Client: The target is the ribosome maturation factor RimM from Myxococcota.

Target sequence: MPGRSAAIAVAEVSAPHGVRGQLRFHLYDPASRALRRGLRVELRPPNSPEGHARSDMSFERFVILAVEPVPGKASVRVQLDGVTDRDHAERLRGREVWVARADLPALAEDEFYLTDAIGLPVERALADGRTQALGVVAGVTSNGVQDLLEVEWTRPDGRRDTWLLPALPQFIADLDGERLRVELPLGLLPDALEQGGEAS

Starting minibinder: RNFMNLDGEQFAIILFLLFGPEPKKLIEETKDEYEKILKNAKSEKEAKKEIVKLLREFNKKTGKLDGRLFNIFARQFGFEEFLR

Computed backbone of the complex, before any changes:
């Protein structure tokens, strides 16, 4: 597993809610149940070219006092301890919500965080026992329904290109700190990669 | 005559995987049109042109892929020369 950070961003503050300091959080994983009463969170300024906020915008730590799902949305309404008016909530708009990995619910054996795949080589096992490189995960995107991994690869002519991997459990054989191993249906890979997997 | 590596069922599976399950009826209709194109096309080039048109109509009806993602999807499946 990537050991670069003991914490992970799970949401961002999208807006104040009401006049008593509640906030709306947009969840990066709409199905996540990580945010709950009693959870410690750290609100960090968004990433910037400088990689930090101004000196007077240090990371702020809070405890979640209440969470209410917004039906049909990838959002929750949240009350944080010590955030009791709209002006304070407004100053938190745009911050990333970070949680210690130790405070996250235990993952099932077949679960993983998609953002942990970014930067990893993608490969598949071939019938003859070899492994085939399929590119490197460059990012996560969405079509509004499915999360998609963008996998960068080099075409036979040397040019860089991208293919889309639906981030579905049945396609992901293993994700460790060093690689993403996949099992794919016929037709999903670009032809050059599909043919490169056949015995020569 | 089959000018593509995918039969109609495999084509529909790819649409389902990339666009999700909600447009199930539209996926079936698009599969039927894909099969007609493969049966009736006079050449691989003509088949690919018609399939790109079919995919553009499908994407327009679903609205799921913006232009960048649609182009990635189309290149992934070998239709790059017909995207323009």
């Amino acid at each position: 597993m990537p050991g670069r950070s003991a914490a992970i961003a799970v949401a961002e503050v999208s807006a104040p809610h009401g006049v008593r300091g509640q906030l709306r959080f947009h969840l990066y994983d709409p199905a996540s149940r990580a945010l709950r009463r009693g959870l410690r969170v750290e609100l960090r300024p968004p990433n910037s070219p400088e990689g930090h906020a101004r000196s007077d915008m240090s990371f702020e730590r809070f405890v979640i006092l209440a969470v209410e799902p917004v039906p049909g949305k990838a959002s929750v309404r949240v009350q944080l301890d010590g955030v009791t008016d709209r002006d304070h909530a407004e100053r938190l708009r745009g911050r990333e919500v970070w949680v210690a990995r130790a405070d996250l619910p235990a993952l099932a054996e077949d679960e993983f965080y998609l953002t942990d795949a970014i930067g990893l080589p993608v490969e598949r096992a071939l019938a003859d026992g070899r492994t085939q490189a399929l590119g490197v995960v460059a990012g996560v995107t969405s079509n509004g329904v499915q999360d998609l991994l963008e996998v960068e690869w080099t075409r036979p002519d040397g040019r860089r290109d991208t293919w889309l991997l639906p981030a579905l459990p049945q396609f992901i054989a293993d994700l460790d700190g060093e690689r993403l191993r996949v099992e794919l249906p016929l037709g999903l890979l670009p032809d050059a990669l599909e043919q490169g997997g056949e015995a020569s | 005559r089959n000018f593509m590596n995918l039969d109609g069922e495999q084509f529909a599976i790819i649409l389902f995987l990339l666009f999700g399950p909600e447009p199930k009826k539209l996926i079936e209709e698009t599969k039927d049109e894909y099969e007609k194109i493969l049966k009736n096309a006079k050449s691989e080039k003509e088949a690919k042109k018609e399939i790109v048109k079919l995919l553009r109509e499908f994407n327009k009806k679903t609205g799921k892929l913006d232009g960048r993602l649609f182009n990635i999807f189309a290149r992934q499946f070998g239709f790059e020369e017909f995207l323009r």

Consultant: All structures and effects here are computed rather than measured, and come from comparing predicted interfaces.

Client: In helix 4, the binder's R75 lies against the target's D161 and forms a salt bridge with it. Is R75->A predicted to enhance affinity, reduce it, or be neutral?

Consultant: Reduce it, by a large margin. The variant has no reliable docked position. Alanine has neither the charge nor the reach to pair with D161, which suggests that this pairing anchors the binder.

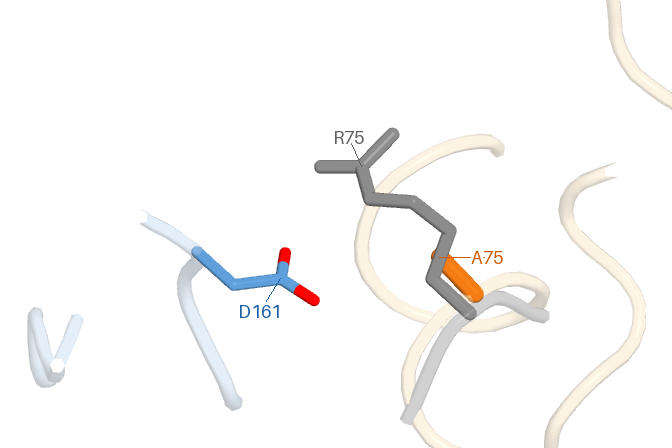
R75->A beside the target's D161, with the old side chain gray, the new one orange and target residues blue. Here and below, any dashes link polar atoms that lie close in one sampled model; the discussion ignores those that don't recur across predictions.

Client: The binder's loop residue E22 grazes the target's V145. If we introduce E22->N/R75->Q, giving up the D161 salt bridge, should we expect improvement?

Consultant: No, expect a steep decline, with no dependable binding mode. Glutamine can hydrogen-bond but is uncharged. Since changing R75 alone is so costly, it is the likelier cause.

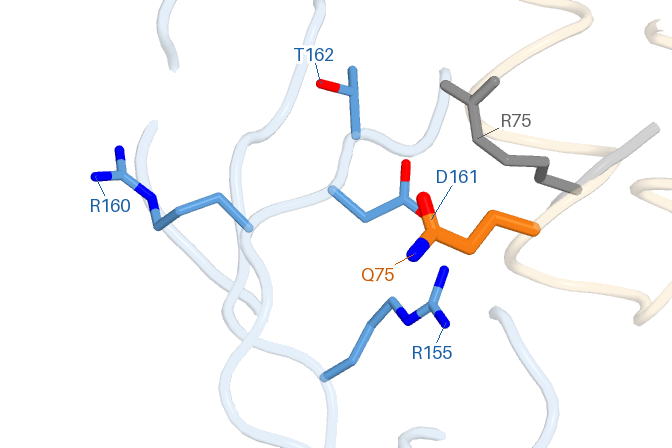
R75->Q overlaid on the earlier pose, near the target's R155, R160, D161 and T162.

Client: Rate E22->M alone, at that light contact with the target's V145: helps, hurts, or neutral?

Consultant: Neutral, as predicted. M22 makes no lasting target contact, and the binder's Q76 loses its packing against the target's L164. Position 22 seems peripheral, and we keep the starting design.

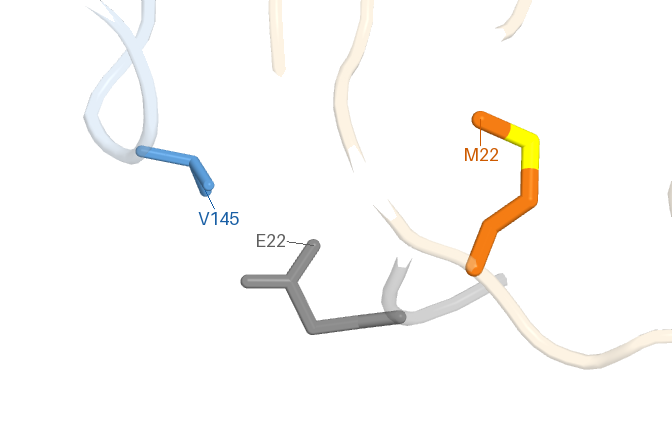
E22->M near the target's V145.

Client: The binder's K53, in helix 3, has no stable target contact, while L69, in helix 4, rests on the target's T141 and L164. Is the K53->E/L69->E version a better predicted binder than the best design so far?

Consultant: No, it's a poorer one, and its placement is uncertain. A carboxylate beside the target's greasy L164 and acidic E150 is plausibly unfavorable, though the two substitutions aren't separated.

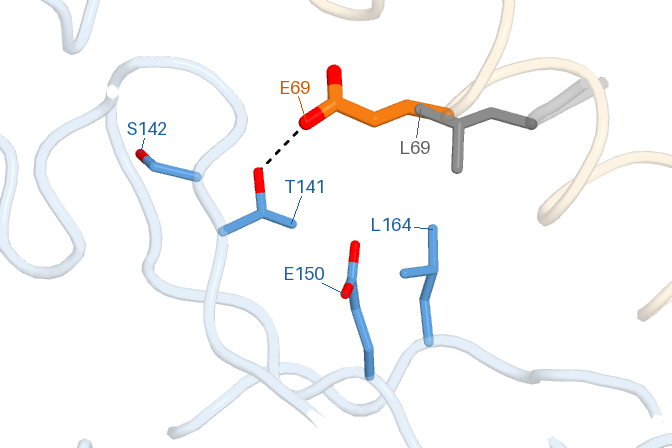
L69->E among the target's T141, S142, E150 and L164.

Client: The binder's Q76, in helix 4, contacts the target's W163, L164 and P190 and hydrogen-bonds to the backbone of L164 and L188. How would you classify Q76->M?

Consultant: Strongly affinity-reducing in the prediction, with no trustworthy pose. Methionine is similar in size but lacks the amide, so those hydrogen bonds probably matter more than filling the space.

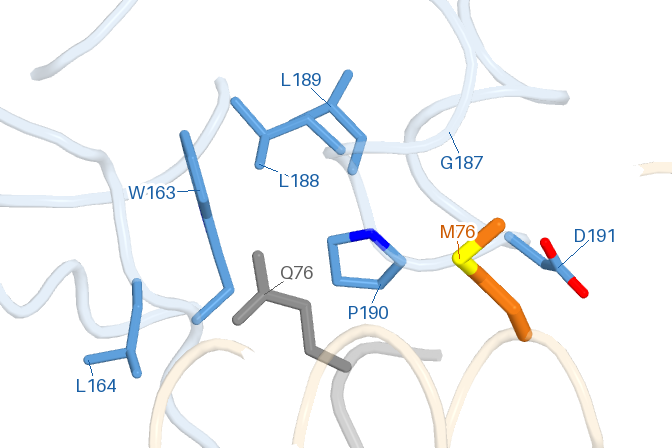
Q76->M overlaid on the earlier pose, near the target's W163, L164, L188 and P190.

Client: The binder's Q10, in helix 1, brushes the target's L186, and R75 pairs with the target's D161. Should we expect Q10->I/R75->E to improve things?

Consultant: No, expect a large decline and no settled complex. Glutamate would put a negative charge opposite D161. That fits the other losses at position 75, although I10 may contribute.

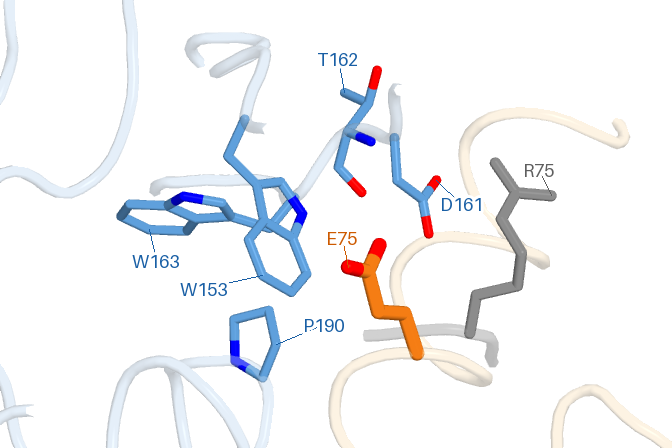
R75->E overlaid on the earlier pose, near the target's D161, T162 and W163.

Client: The binder's loop residue K64 lies against the target's V145, and L69 against its T141 and L164. Does K64->H/L69->N help, hurt, or neither?

Consultant: It is predicted to hurt. H64 touches the target's N143 instead, and the binder's P21 picks up V145. N69 hydrogen-bonds to T141, but both it and the binder's Q76 lose packing with L164. A polar contact may be a poor trade for covering that leucine, though H64 could share the blame.

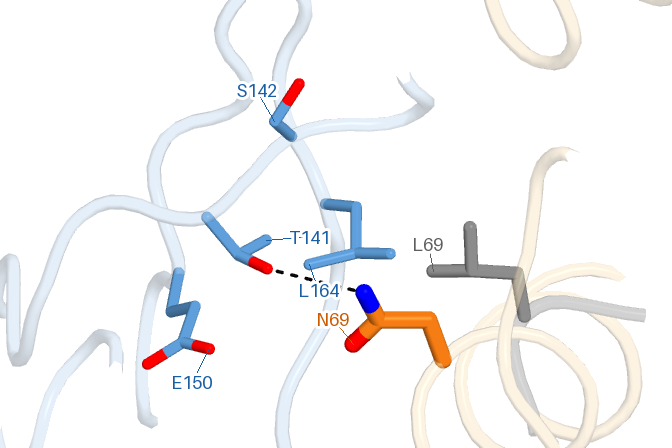
L69->N among the target's T141, S142, E150 and L164.

Client: Would Q10->K, where the binder skims the target's L186, beat the best design so far?

Consultant: No, they're predicted to be on par. Lysine touches L186 just as lightly, so its charge apparently finds no use. We still keep the starting design.

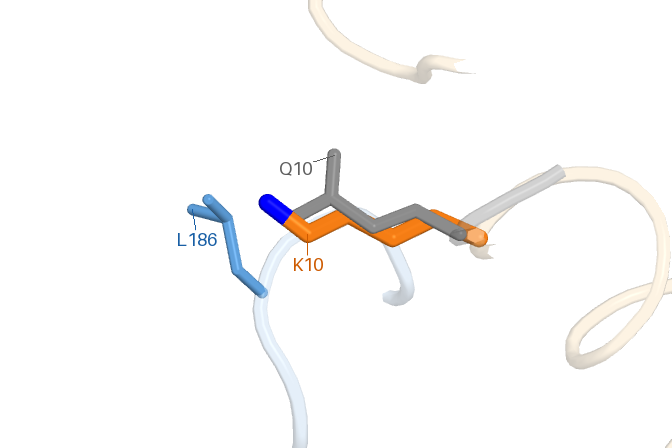
Q10->K beside the target's L186.

Client: In helix 1, the binder's L17 contacts the target's F171, while L18 contacts its P166 and makes a backbone hydrogen bond to N143. How would you classify L17->Y/L18->M?

Consultant: Affinity-enhancing, by prediction, so both are carried forward. Y17 keeps F171 and adds the target's L168 and P185. M18 keeps the old contacts and reaches the target's L164. A broad ring and a longer, flexible chain probably cover this hydrophobic surface more fully, but neither can be credited alone.

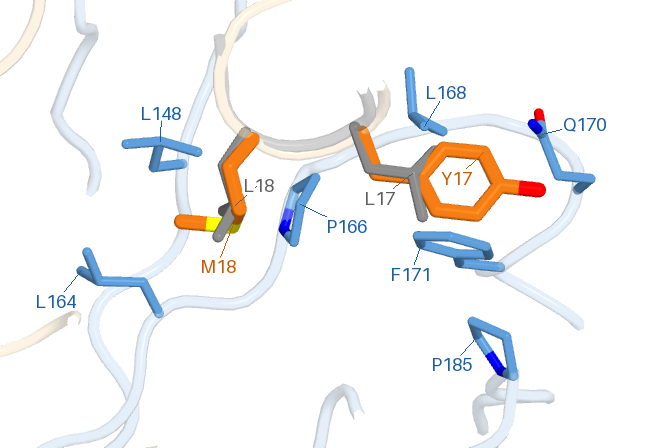
L17->Y/L18->M with the target's L164, P166, L168, F171 and P185.

Client: In this design, the binder's Q76 touches the target's W163 and P190 and still bonds to the L164 and L188 backbone. Should we expect a gain from Q76->V?

Consultant: No, expect a severe decline, with no credible docking. Valine is short and nonpolar. Like methionine, it cannot supply the side-chain hydrogen bonds this site appears to need.

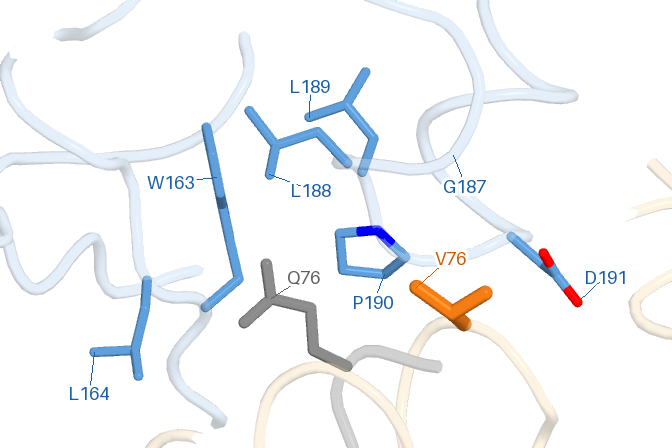
Q76->V overlaid on the earlier pose, near the target's W163, L164, L188 and P190.

Client: The binder's loop residue L65 only grazes the target's N143 and L148. How do you rate L65->T?

Consultant: It hurts, in the prediction. T65 has no persistent target contact, and the binder shifts. Its P21 gains the target's V145, but its I14, Y17 and L69 lose G187, P185 and T141, respectively. The leucine may help position its neighbors, so light contact doesn't make a residue dispensable.

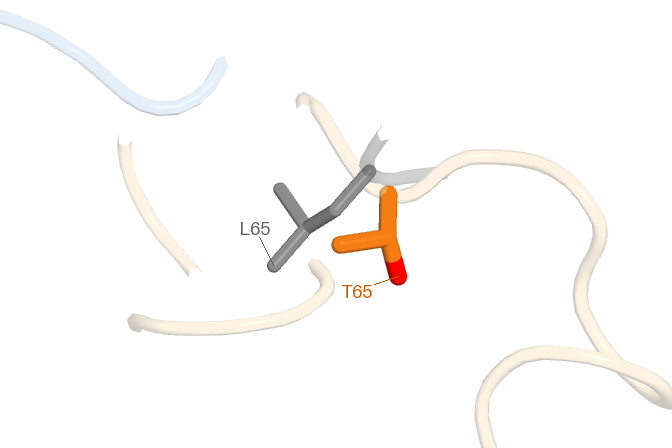
L65->T with the old binder overlaid on the new pose and no target residue near enough to draw.

Client: The binder's K49, in helix 3, has no regular target contact, and K64 now touches the target's N143 and V145. Is K49->R/K64->N a better binder than the best design so far?

Consultant: No, the predictions put them level, so neither is kept. R49 makes no lasting contact either. N64 retains only N143, which the binder's L65 now also packs against. A positive charge at position 64 doesn't seem essential.

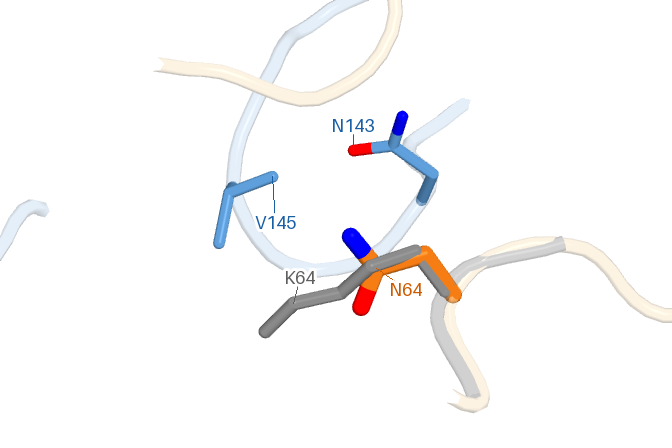
K64->N beside the target's N143 and V145.

Client: The binder's loop residue L6 rests on the target's L186 and G187, and Q76 bonds to the target backbone at L164 and L188. How would you classify L6->Y/Q76->Y?

Consultant: Affinity-reducing, as modelled. Y6 keeps its contacts and hydrogen-bonds to the target's D191. Y76 packs widely, keeps the L164 bond and gains a backbone bond with D191, but loses the L188 bond.

The binder's Y17 gains the target's L188, while its I14, M18 and I72 lose L188, P166 and W163, respectively, and its R75 nears the target's like-charged R155. Added bulk may unsettle the surrounding fit, though either tyrosine could be responsible.

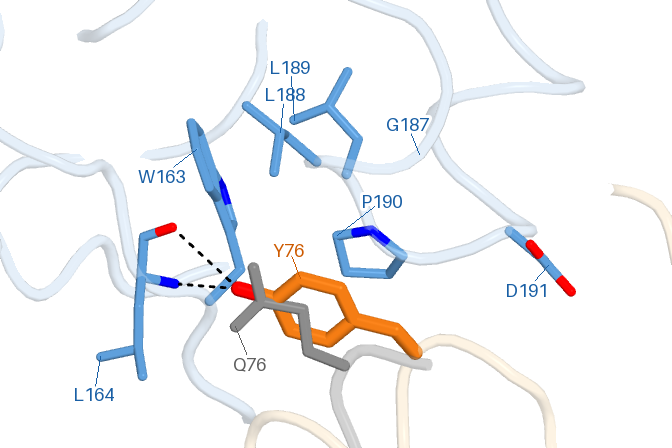
Q76->Y among the target's W163, L164, L188, L189, P190 and D191.

Client: If we introduce L6->I alone, at that contact with the target's L186 and G187, should we expect improvement?

Consultant: No, expect no meaningful change. I6 merely brushes G187, and the binder's E80 loses a salt bridge to the target's R159. Neither loss seems to matter much.

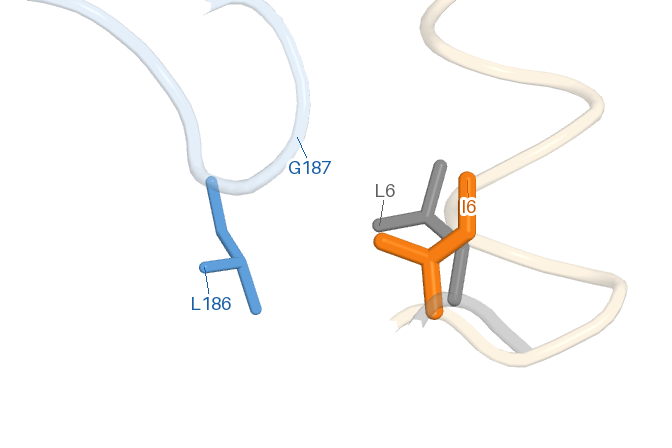
L6->I near the target's L186 and G187.

Client: The binder's loop residue E80 forms salt bridges with the target's R155 and R159, and L6 contacts its L186 and G187. Does L6->Q/E80->S help, hurt, or neither?

Consultant: Neither, in the prediction, so both positions stay as they were. Q6 just skims G187, and S80 holds no target contact. These salt bridges may be too exposed to water to contribute much.

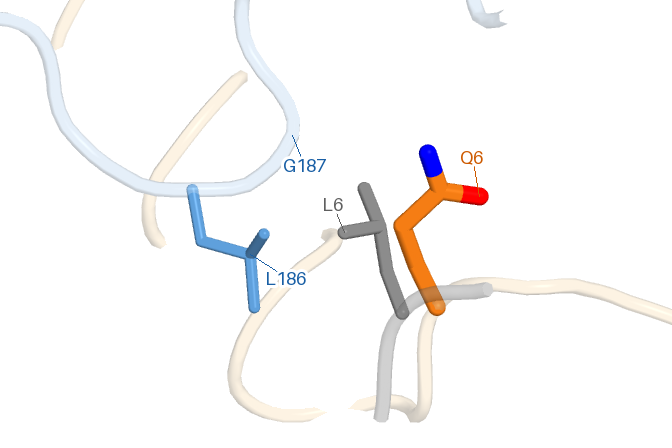
L6->Q near the target's L186 and G187.

Client: With the binder's K64 lying against the target's N143 and V145, would K64->R outdo the best design so far?

Consultant: Yes, it's the better predicted binder, and it is carried forward. R64 touches the same residues, and the binder's M18 gains the target's L188. Arginine's broad, flat tip may sit better on this loop, but the contacts don't fully explain the gain.

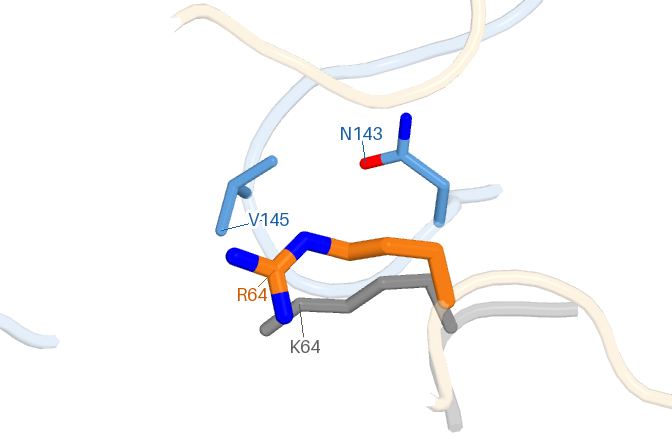
K64->R beside the target's N143 and V145.

Client: The binder's Q10 now rests on the target's L186 and hydrogen-bonds to its backbone, while I14, also in helix 1, contacts the target's G187 and L188. How would you classify Q10->F/I14->T?

Consultant: Sharply affinity-reducing by prediction, with no convincing bound arrangement. Phenylalanine cannot make that hydrogen bond, and threonine offers L188 less hydrophobic surface. The earlier tolerance of lysine at position 10 points toward T14, but the bulky F10 could also interfere.

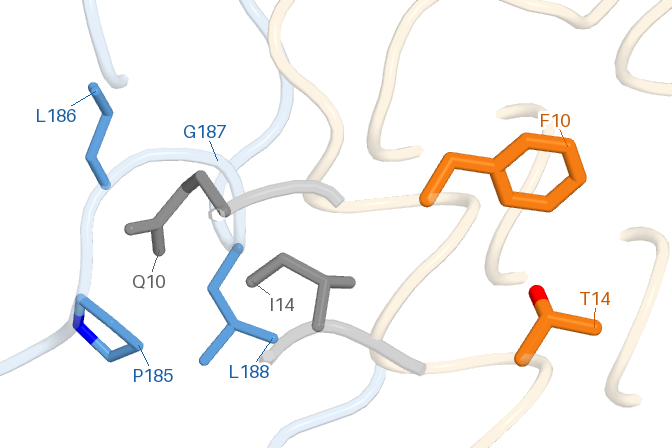
Q10->F/I14->T overlaid on the earlier pose, near the target's P185, L186, G187 and L188.

Client: Neither the binder's N-terminal R1 nor its N71, in helix 4, keeps a contact with the target. Should we expect R1->S/N71->D to improve the binder?

Consultant: Yes, improvement is expected, and both are kept. S1 settles against the target's G187 and makes backbone-to-backbone hydrogen bonds with G187 and L189. D71 has no steady partner, and the binder's L6 and F77 lose the target's L186 and G187, respectively. A small residue may let the terminus lie against this loop, though an indirect effect of D71 can't be excluded.

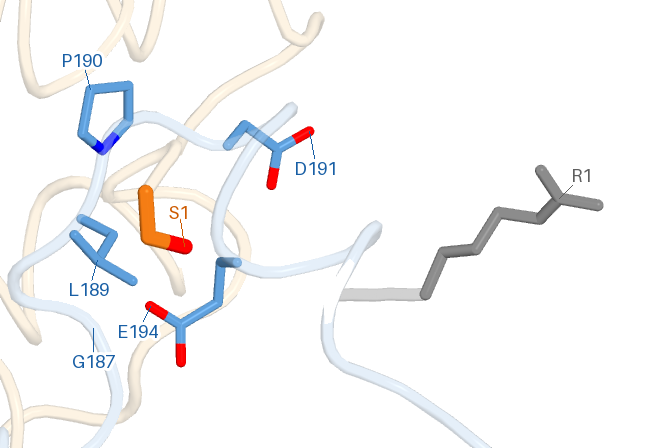
R1->S with the old binder overlaid on the new pose, near the target's G187, L189, P190 and D191.

Client: Which design is best overall?

Consultant: The one carrying R1->S/L17->Y/L18->M/K64->R/N71->D. It is predicted to bind far better than the start, with a confidently modelled interface.

Its sequence: SNFMNLDGEQFAIILFYMFGPEPKKLIEETKDEYEKILKNAKSEKEAKKEIVKLLREFNKKTGRLDGRLFDIFARQFGFEEFLR

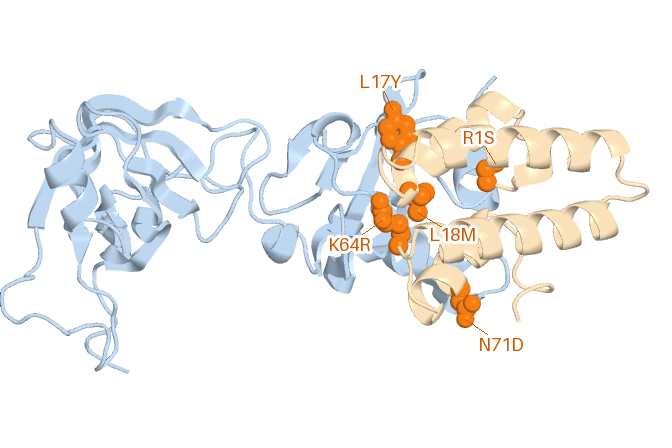
The final complex, with the target pale blue, the binder pale orange and the substituted side chains as orange spheres.

Client: What does this target want from a binder?

Consultant: The predictions favor two polar anchors on the binder's helix 4: arginine at 75 opposite the target's D161, and glutamine at 76 bonding to the target backbone at L164 and L188. Around them, they favor hydrophobic cover, with the binder's I14 on the target's L188, Y17 on L168, F171 and P185, and M18 and L69 on L164, although the evidence there comes from paired substitutions. The binder's I72 and F77 add packing and its R68 pairs with the target's E150, but these are untested.

They also favor arginine at binder position 64, leucine at 65 and, tentatively, a small first residue whose backbone can meet the target's G187 and L189. Binder positions 6, 22 and 80 look more forgiving. The changes to avoid are removing the positive charge at 75, replacing the amide at 76 with a nonpolar or bulky group, and probably putting polar side chains at 14, 65 or 69.